# A nanobody against tubulin-folding cofactor B, mutation by mutation

Target, tubulin-folding cofactor B from rosids (possibly a single domain): MYNGTFRKFKEKLASQNPSILESKISDHYMEDLCANIKVGDRCEVEPGEKRGVVKFVGRAQSLAPGFWVGVQYDEPLGKHDGMVKGTRYFDCPPLHGAMVRPDKVKVCIE

Starting nanobody: EVQLVESGGGLVQAGGSLRLSCVASGITISLDAMAWYRQPPGNERDWVATIHDDNTAYADSVKGRFTVSRDNAKNTLYLQMNSLEPEDTATYYCWDIDNNIWGQGTLVTVSS

The site consisted mostly of target loops, P47–G48, E75–K79 and P94–L95, with K50 on a strand. It offered nonpolar surface at P76, L77 and L95, and charges at K50, E75 and K79. Both chains are numbered sequentially, so nanobody positions follow no antibody scheme.

In the starting nanobody, framework Y37 hydrogen-bonded to the target's E75, and framework W47 lay against E75 and P76. CDR2 faced the target's P76, K79 and L95. CDR3 covered P47, G48, K50 and L77, and its D98 formed a salt bridge with K79.

Every structure and binding effect here was computed, and none was measured. All mutations were in the nanobody, and each variant was compared with its parent, the best design up to that point.

## 1. N100Q

N100, in CDR3, rested against the target's P47. With glutamine there, predicted affinity was far lower, and the model could not place the nanobody reliably. The amide was retained but moved out by one methylene, which suggests little tolerance for extra length beside this loop.

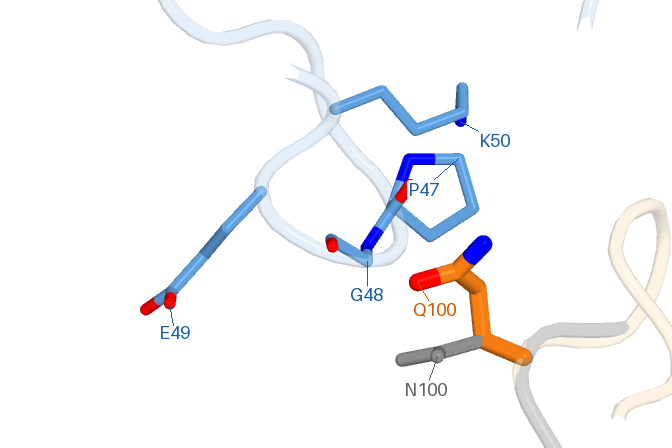
N100Q overlaid on the parent's pose near target P47, G48 and K50, with the old side chain gray, the new one orange and target residues blue. The close-ups each come from a single predicted structure, whose polar contacts are dashed; the text counts only contacts that most of the models share.

## 2. T50N/N55S/T56V/I97R

In CDR2, T50 hydrogen-bonded to the backbone of the target's P76, N55 contacted L95 and T56 grazed it. In CDR3, I97 lay against the target's L77. The variant ranked far lower and had no dependable binding mode. Arginine near the target's K50 and K79 could be repelled, but the four mutations cannot be judged separately.

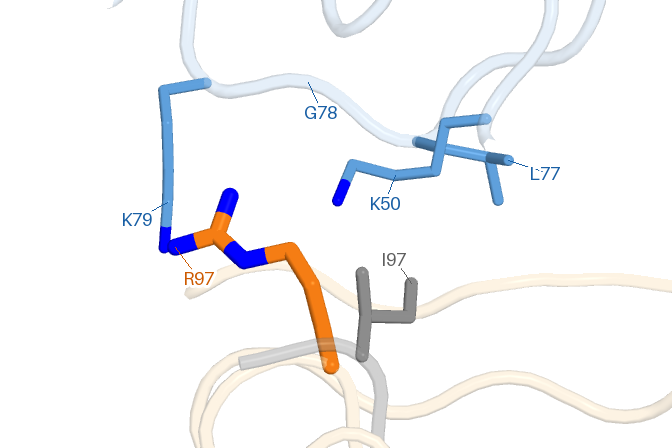
I97R overlaid on the parent's pose, with target K50, L77 and K79.

## 3. A57V

The methyl group of A57, in CDR2, touched the target's P76. Valine was predicted to bind much more tightly, and this variant became the parent.

V57 reached both P76 and L95 of the target, and the nanobody's T50 also picked up L95. Elsewhere, the nanobody's W47 lost contact with E75, and its W95 with G48. The two added methyls probably filled a nonpolar gap between two target loops, outweighing those losses.

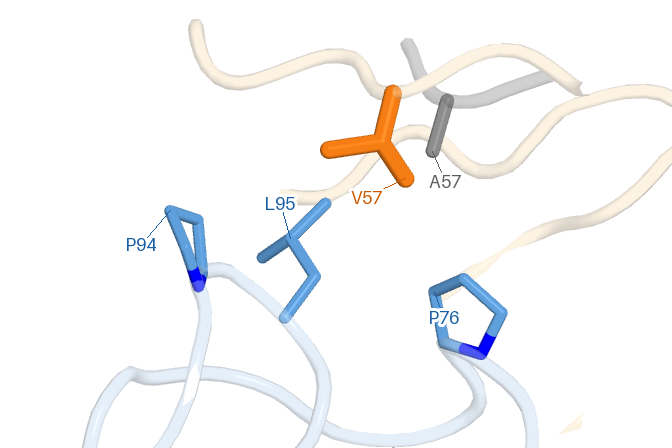
A57V with target P76, P94 and L95.

## 4. I97Y

In the new parent, I97 sat against the target's K50 and L77. Tyrosine made the modelled interaction much weaker, and the docking became uncertain. A long, rigid ring may not fit where the compact, branched isoleucine did.

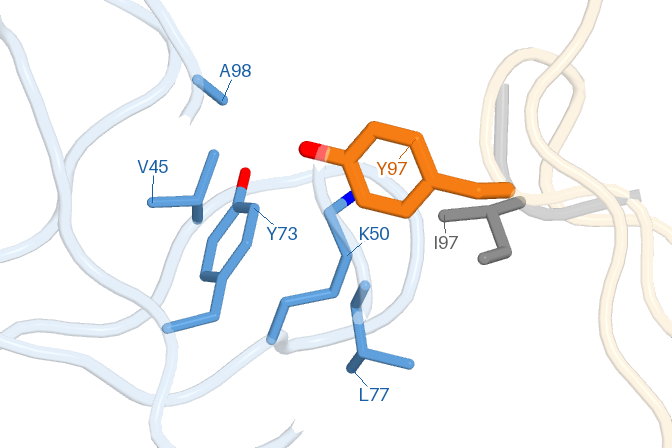
I97Y overlaid on the parent's pose, with target K50, Y73 and L77.

## 5. T50I/I51F/N55T/W95I

T50 hydrogen-bonded to the target's P76 backbone and contacted P76 and L95. I51 brushed L95, N55 leaned on it, and W95 in CDR3 covered the target's K50 and L77. Together the mutations were predicted to impair binding severely, and no trustworthy complex emerged. Losing the threonine hydroxyl or the broad indole could each be costly, though neither was tested alone.

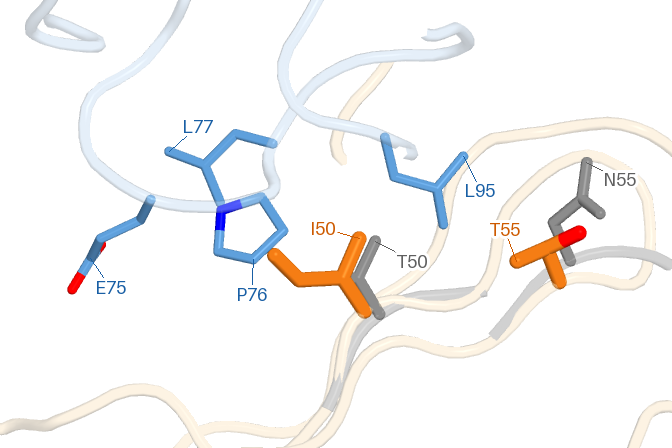
T50I and N55T overlaid on the parent's pose, with target P76, L77 and L95.

## 6. H52W

H52, in CDR2, lay along the target's K79 and hydrogen-bonded to its backbone. The tryptophan variant ranked far lower, with no well-defined position on the target. Its fused rings may have been too wide for the space beside K79.

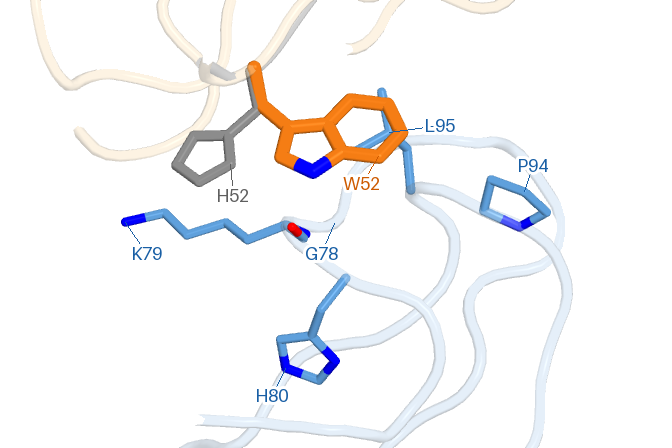
H52W overlaid on the parent's pose, with target G78, K79 and L95.

## 7. I97A

This mutation trimmed I97, which contacted the target's K50 and L77, to a methyl group. Predicted affinity was much lower, and the model was unsure of the arrangement. Since tyrosine had also done poorly, the position seemed to need some bulk, within limits.

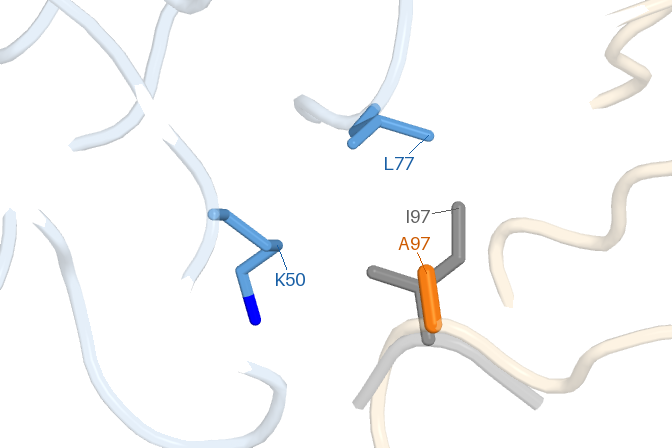
I97A with target K50 and L77.

## 8. I51F/H52K/I97P/N100Q

I51 lightly touched the target's L95, H52 engaged K79, I97 met K50 and L77, and N100 met P47. The variant was predicted to bind far more weakly and yielded no credible pose. N100Q had been damaging by itself and might have sufficed. A lysine facing K79 and a proline constraining CDR3 were further possible liabilities.

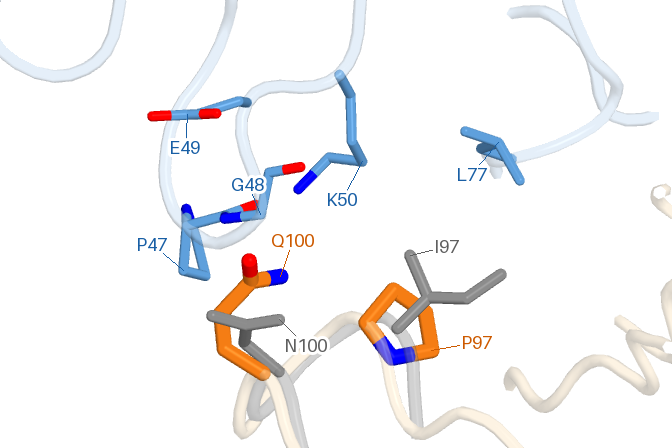
N100Q and I97P overlaid on the parent's pose, with target P47, G48, K50 and L77.

## 9. H52Y

The parent still had H52, lying against the target's K79 and hydrogen-bonded to its backbone. With tyrosine, the modelled interaction got stronger, and H52Y was carried forward alongside A57V.

Y52 gave up the hydrogen bond but contacted both K79 and L95. A six-membered ring could plausibly span the lysine's aliphatic stem and the leucine without the width of tryptophan.

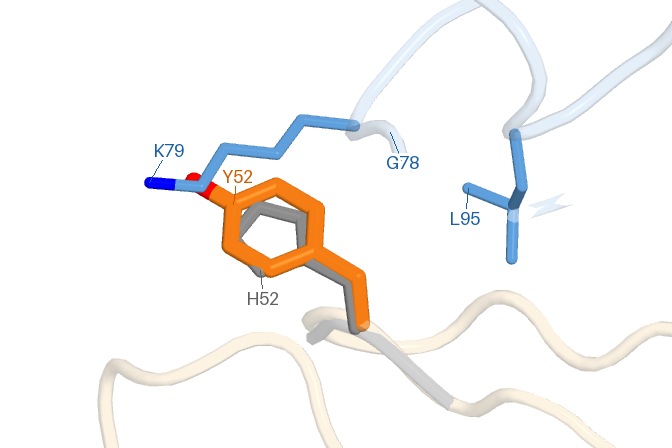
H52Y with target G78, K79 and L95, the parent overlaid on the variant's pose.

## 10. N99T

N99, in CDR3, had no consistent contact with the target. Threonine there ranked lower, so the parent was kept. T99 made no lasting contact either, leaving the result unexplained by the interface. An effect on the shape of the loop between D98 and N100 is possible.

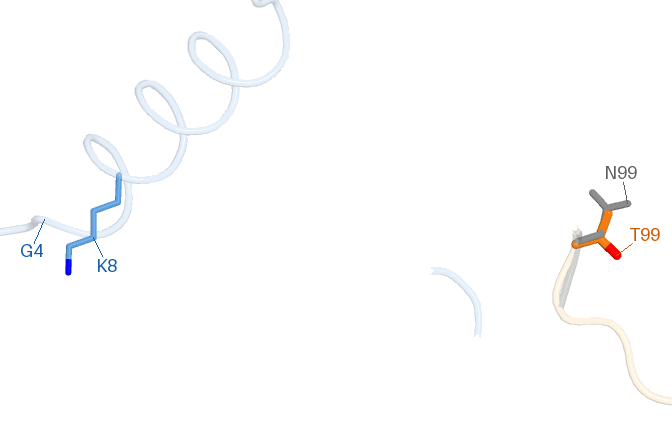
N99T with target G4 and K8.

## 11. A33T

A33, in CDR1, only skimmed the target's G78 and K79. Threonine left predicted affinity about the same and was not adopted. T33 hydrogen-bonded to the G78 backbone, while the nanobody's Y37 lost its contact with L77. The gain and the loss may have cancelled.

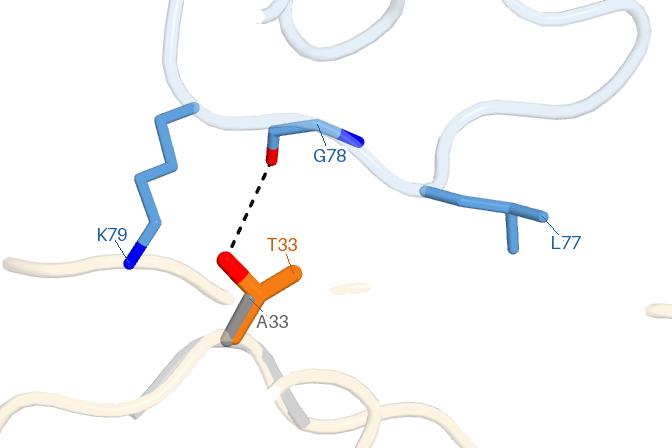
A33T with target L77, G78 and K79.

## 12. L31I/A33Q/I97T/N100H

In CDR1, L31 made no regular target contact and A33 brushed G78 and K79. In CDR3, I97 met the target's K50 and L77, and N100 lay against P47 and G48. The combination was predicted to impair binding greatly, and the nanobody could not be docked with confidence. Larger residues at 33 or 100 may have crowded the target's loops, but no single cause was isolated.

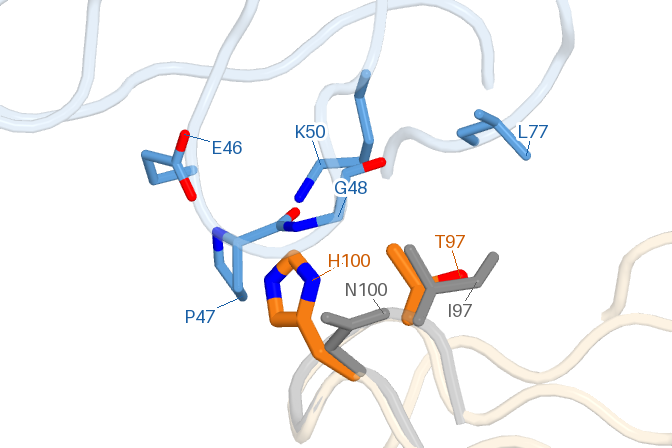
N100H and I97T overlaid on the parent's pose, with target P47, G48, K50 and L77.

## 13. I27M/T28N/N55Q/V57F

I27 and T28, in CDR1, had no persistent contact with the target. N55 touched its L95, and V57 sat between P76 and L95. The modelled interaction got far weaker, with no reliable geometry. Phenylalanine may have overfilled the gap that suited valine, although the other mutations could have contributed.

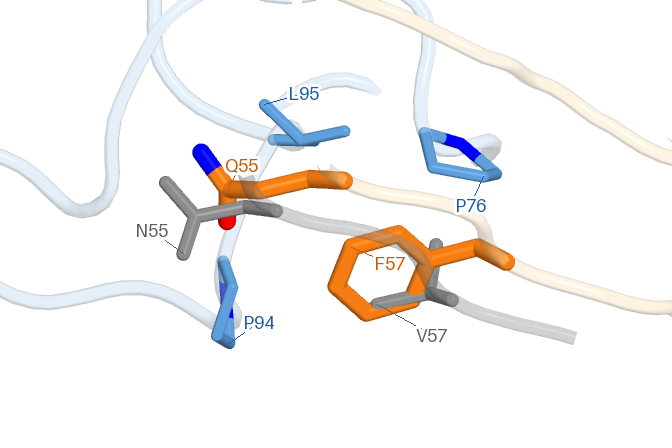
V57F and N55Q with target P76, P94 and L95.

## 14. N55T

N55 rested on the target's L95. The threonine variant ranked about level with the parent, which stayed in place. T55 kept the same contact, suggesting that either small polar residue could sit beside the leucine. It also made N55T an unlikely explanation for variant 5.

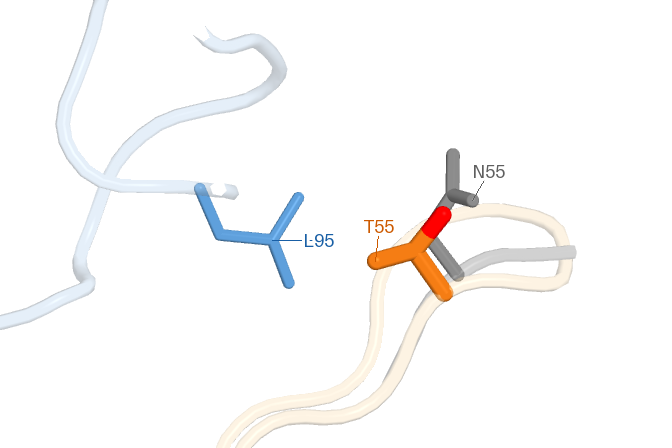
N55T with target L95.

## 15. I97T

I97 made contact with the target's K50 and L77. With threonine, predicted affinity was essentially unchanged, and the parent was retained.

T97 still touched L77 and now hydrogen-bonded to its backbone, while its own backbone hydrogen-bonded to K50. Threonine shares isoleucine's β-branch, which alanine and tyrosine lack. That shape probably preserved the fit, with polar contacts making up for lost nonpolar surface.

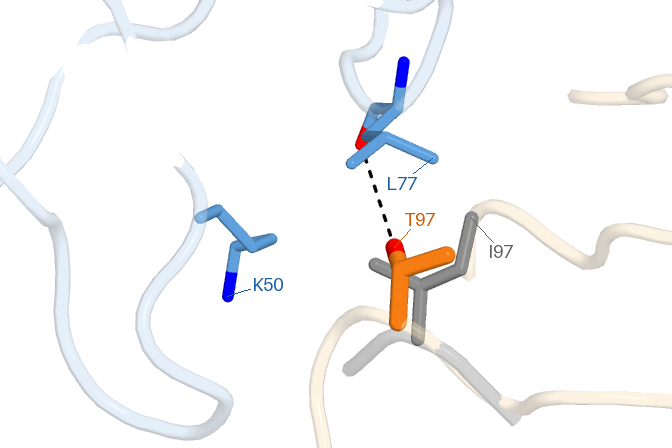
I97T with target K50 and L77.

## 16. I97F

Here I97, still against the target's K50 and L77, became phenylalanine. The variant was predicted to bind much more weakly, and its placement was unresolved. Taken with tyrosine and threonine, this pointed to size and shape mattering more than hydrophobicity at 97.

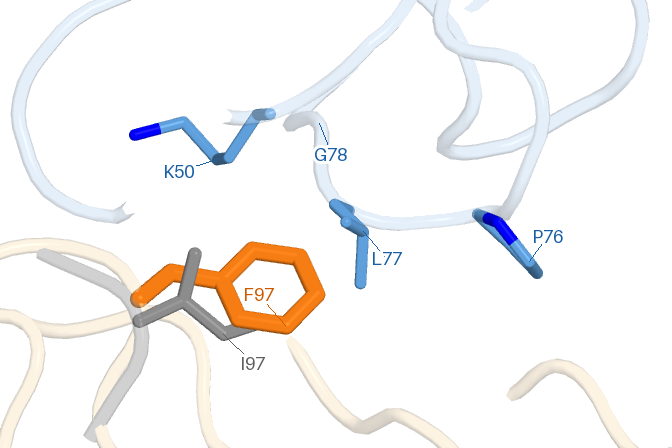
I97F overlaid on the parent's pose, with target K50, P76 and L77.

## 17. T56I

T56 made only glancing contact with the target's L95. Isoleucine had no clear effect on predicted binding and was not kept. I56 was just as peripheral, so its added nonpolar surface probably went unburied.

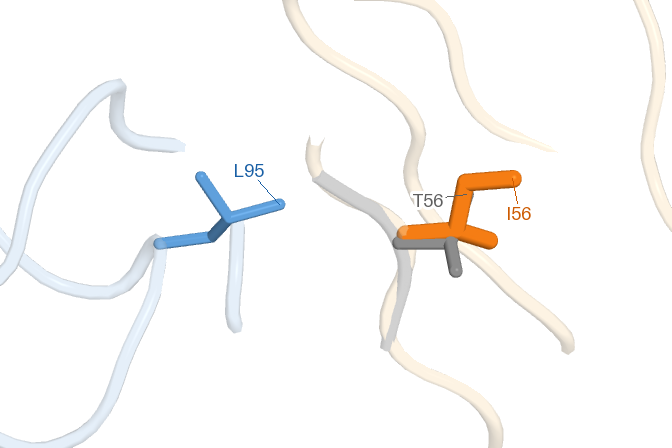
T56I with target L95.

## 18. L31G/A33T/N55T/I97T

L31 had no stable target contact, A33 grazed the target's G78 and K79, N55 touched L95, and I97 met K50 and L77. Predicted affinity was higher, and all four mutations passed into the new parent.

G31 came lightly against K79. T33 hydrogen-bonded to the G78 backbone and also contacted L77. T55 stayed on L95, and the backbone of T97 hydrogen-bonded to K50. The nanobody's V57 additionally reached the target's P94.

Each threonine had been neutral alone, and L31G was never tested separately. Glycine may have let CDR1 settle closer, or several small effects may have added up, so the gain belongs to the set.

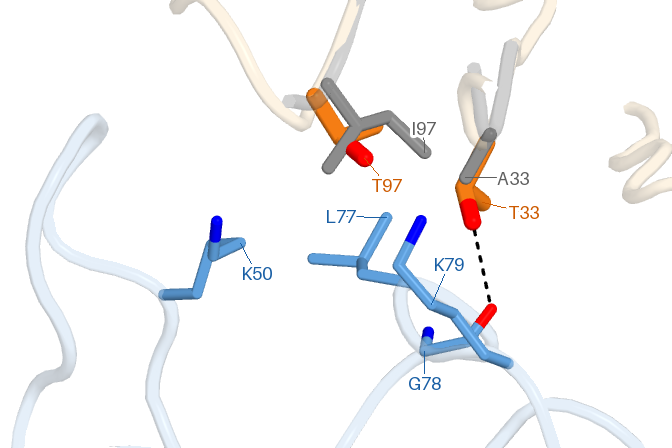
I97T and A33T with target K50, L77, G78 and K79.

## 19. Y52F

Y52 spanned the target's K79 and L95. Without its hydroxyl, the variant ranked about the same, and tyrosine was retained. F52 kept both contacts, supporting the idea that the ring did the work at this position.

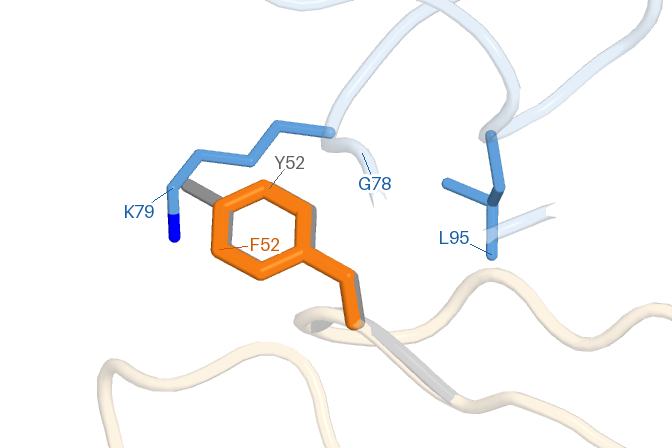
Y52F with target G78, K79 and L95.

## The resulting design

The best design was variant 18, carrying L31G/A33T/H52Y/N55T/V at 57 from A57V, and I97T. It was predicted to bind far more tightly than the starting nanobody, and its interface was modelled with confidence.

Final sequence: EVQLVESGGGLVQAGGSLRLSCVASGITISGDTMAWYRQPPGNERDWVATIYDDTTVYADSVKGRFTVSRDNAKNTLYLQMNSLEPEDTATYYCWDTDNNIWGQGTLVTVSS

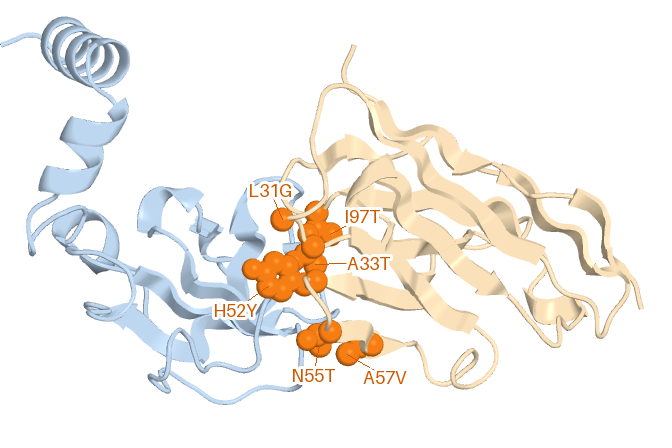
The whole final complex, with the target pale blue, the nanobody pale orange and the side chains that differ from the start as orange spheres.

## What this target wants from a binder

The predictions favored closely sized nonpolar groups over the target's P76, P94 and L95. Valine at nanobody position 57 gave the largest gain, and tyrosine or phenylalanine at 52 bridged K79 and L95. Asparagine or threonine served at 55, while 56 was peripheral.

Near the target's K50 and L77, the predictions favored a β-branched isoleucine or threonine at 97. Beside P47 and G48, they favored keeping asparagine at 100. Threonine at 33 could hydrogen-bond to the G78 backbone, but improved predicted binding only as part of the set with G31, T55 and T97.

The retained nanobody contacts also included Y37 and W47 on the target's E75 and P76, T50 on the P76 backbone, W95 on L77 and the D98 salt bridge to K79. None was mutated alone, so their individual worth remained unknown.

The predictions argued against tryptophan at 52, an aromatic ring or alanine at 97, glutamine at 100 and threonine at 99. Overall they favored modest changes in size that reached a neighboring target loop while preserving the fit of CDR3.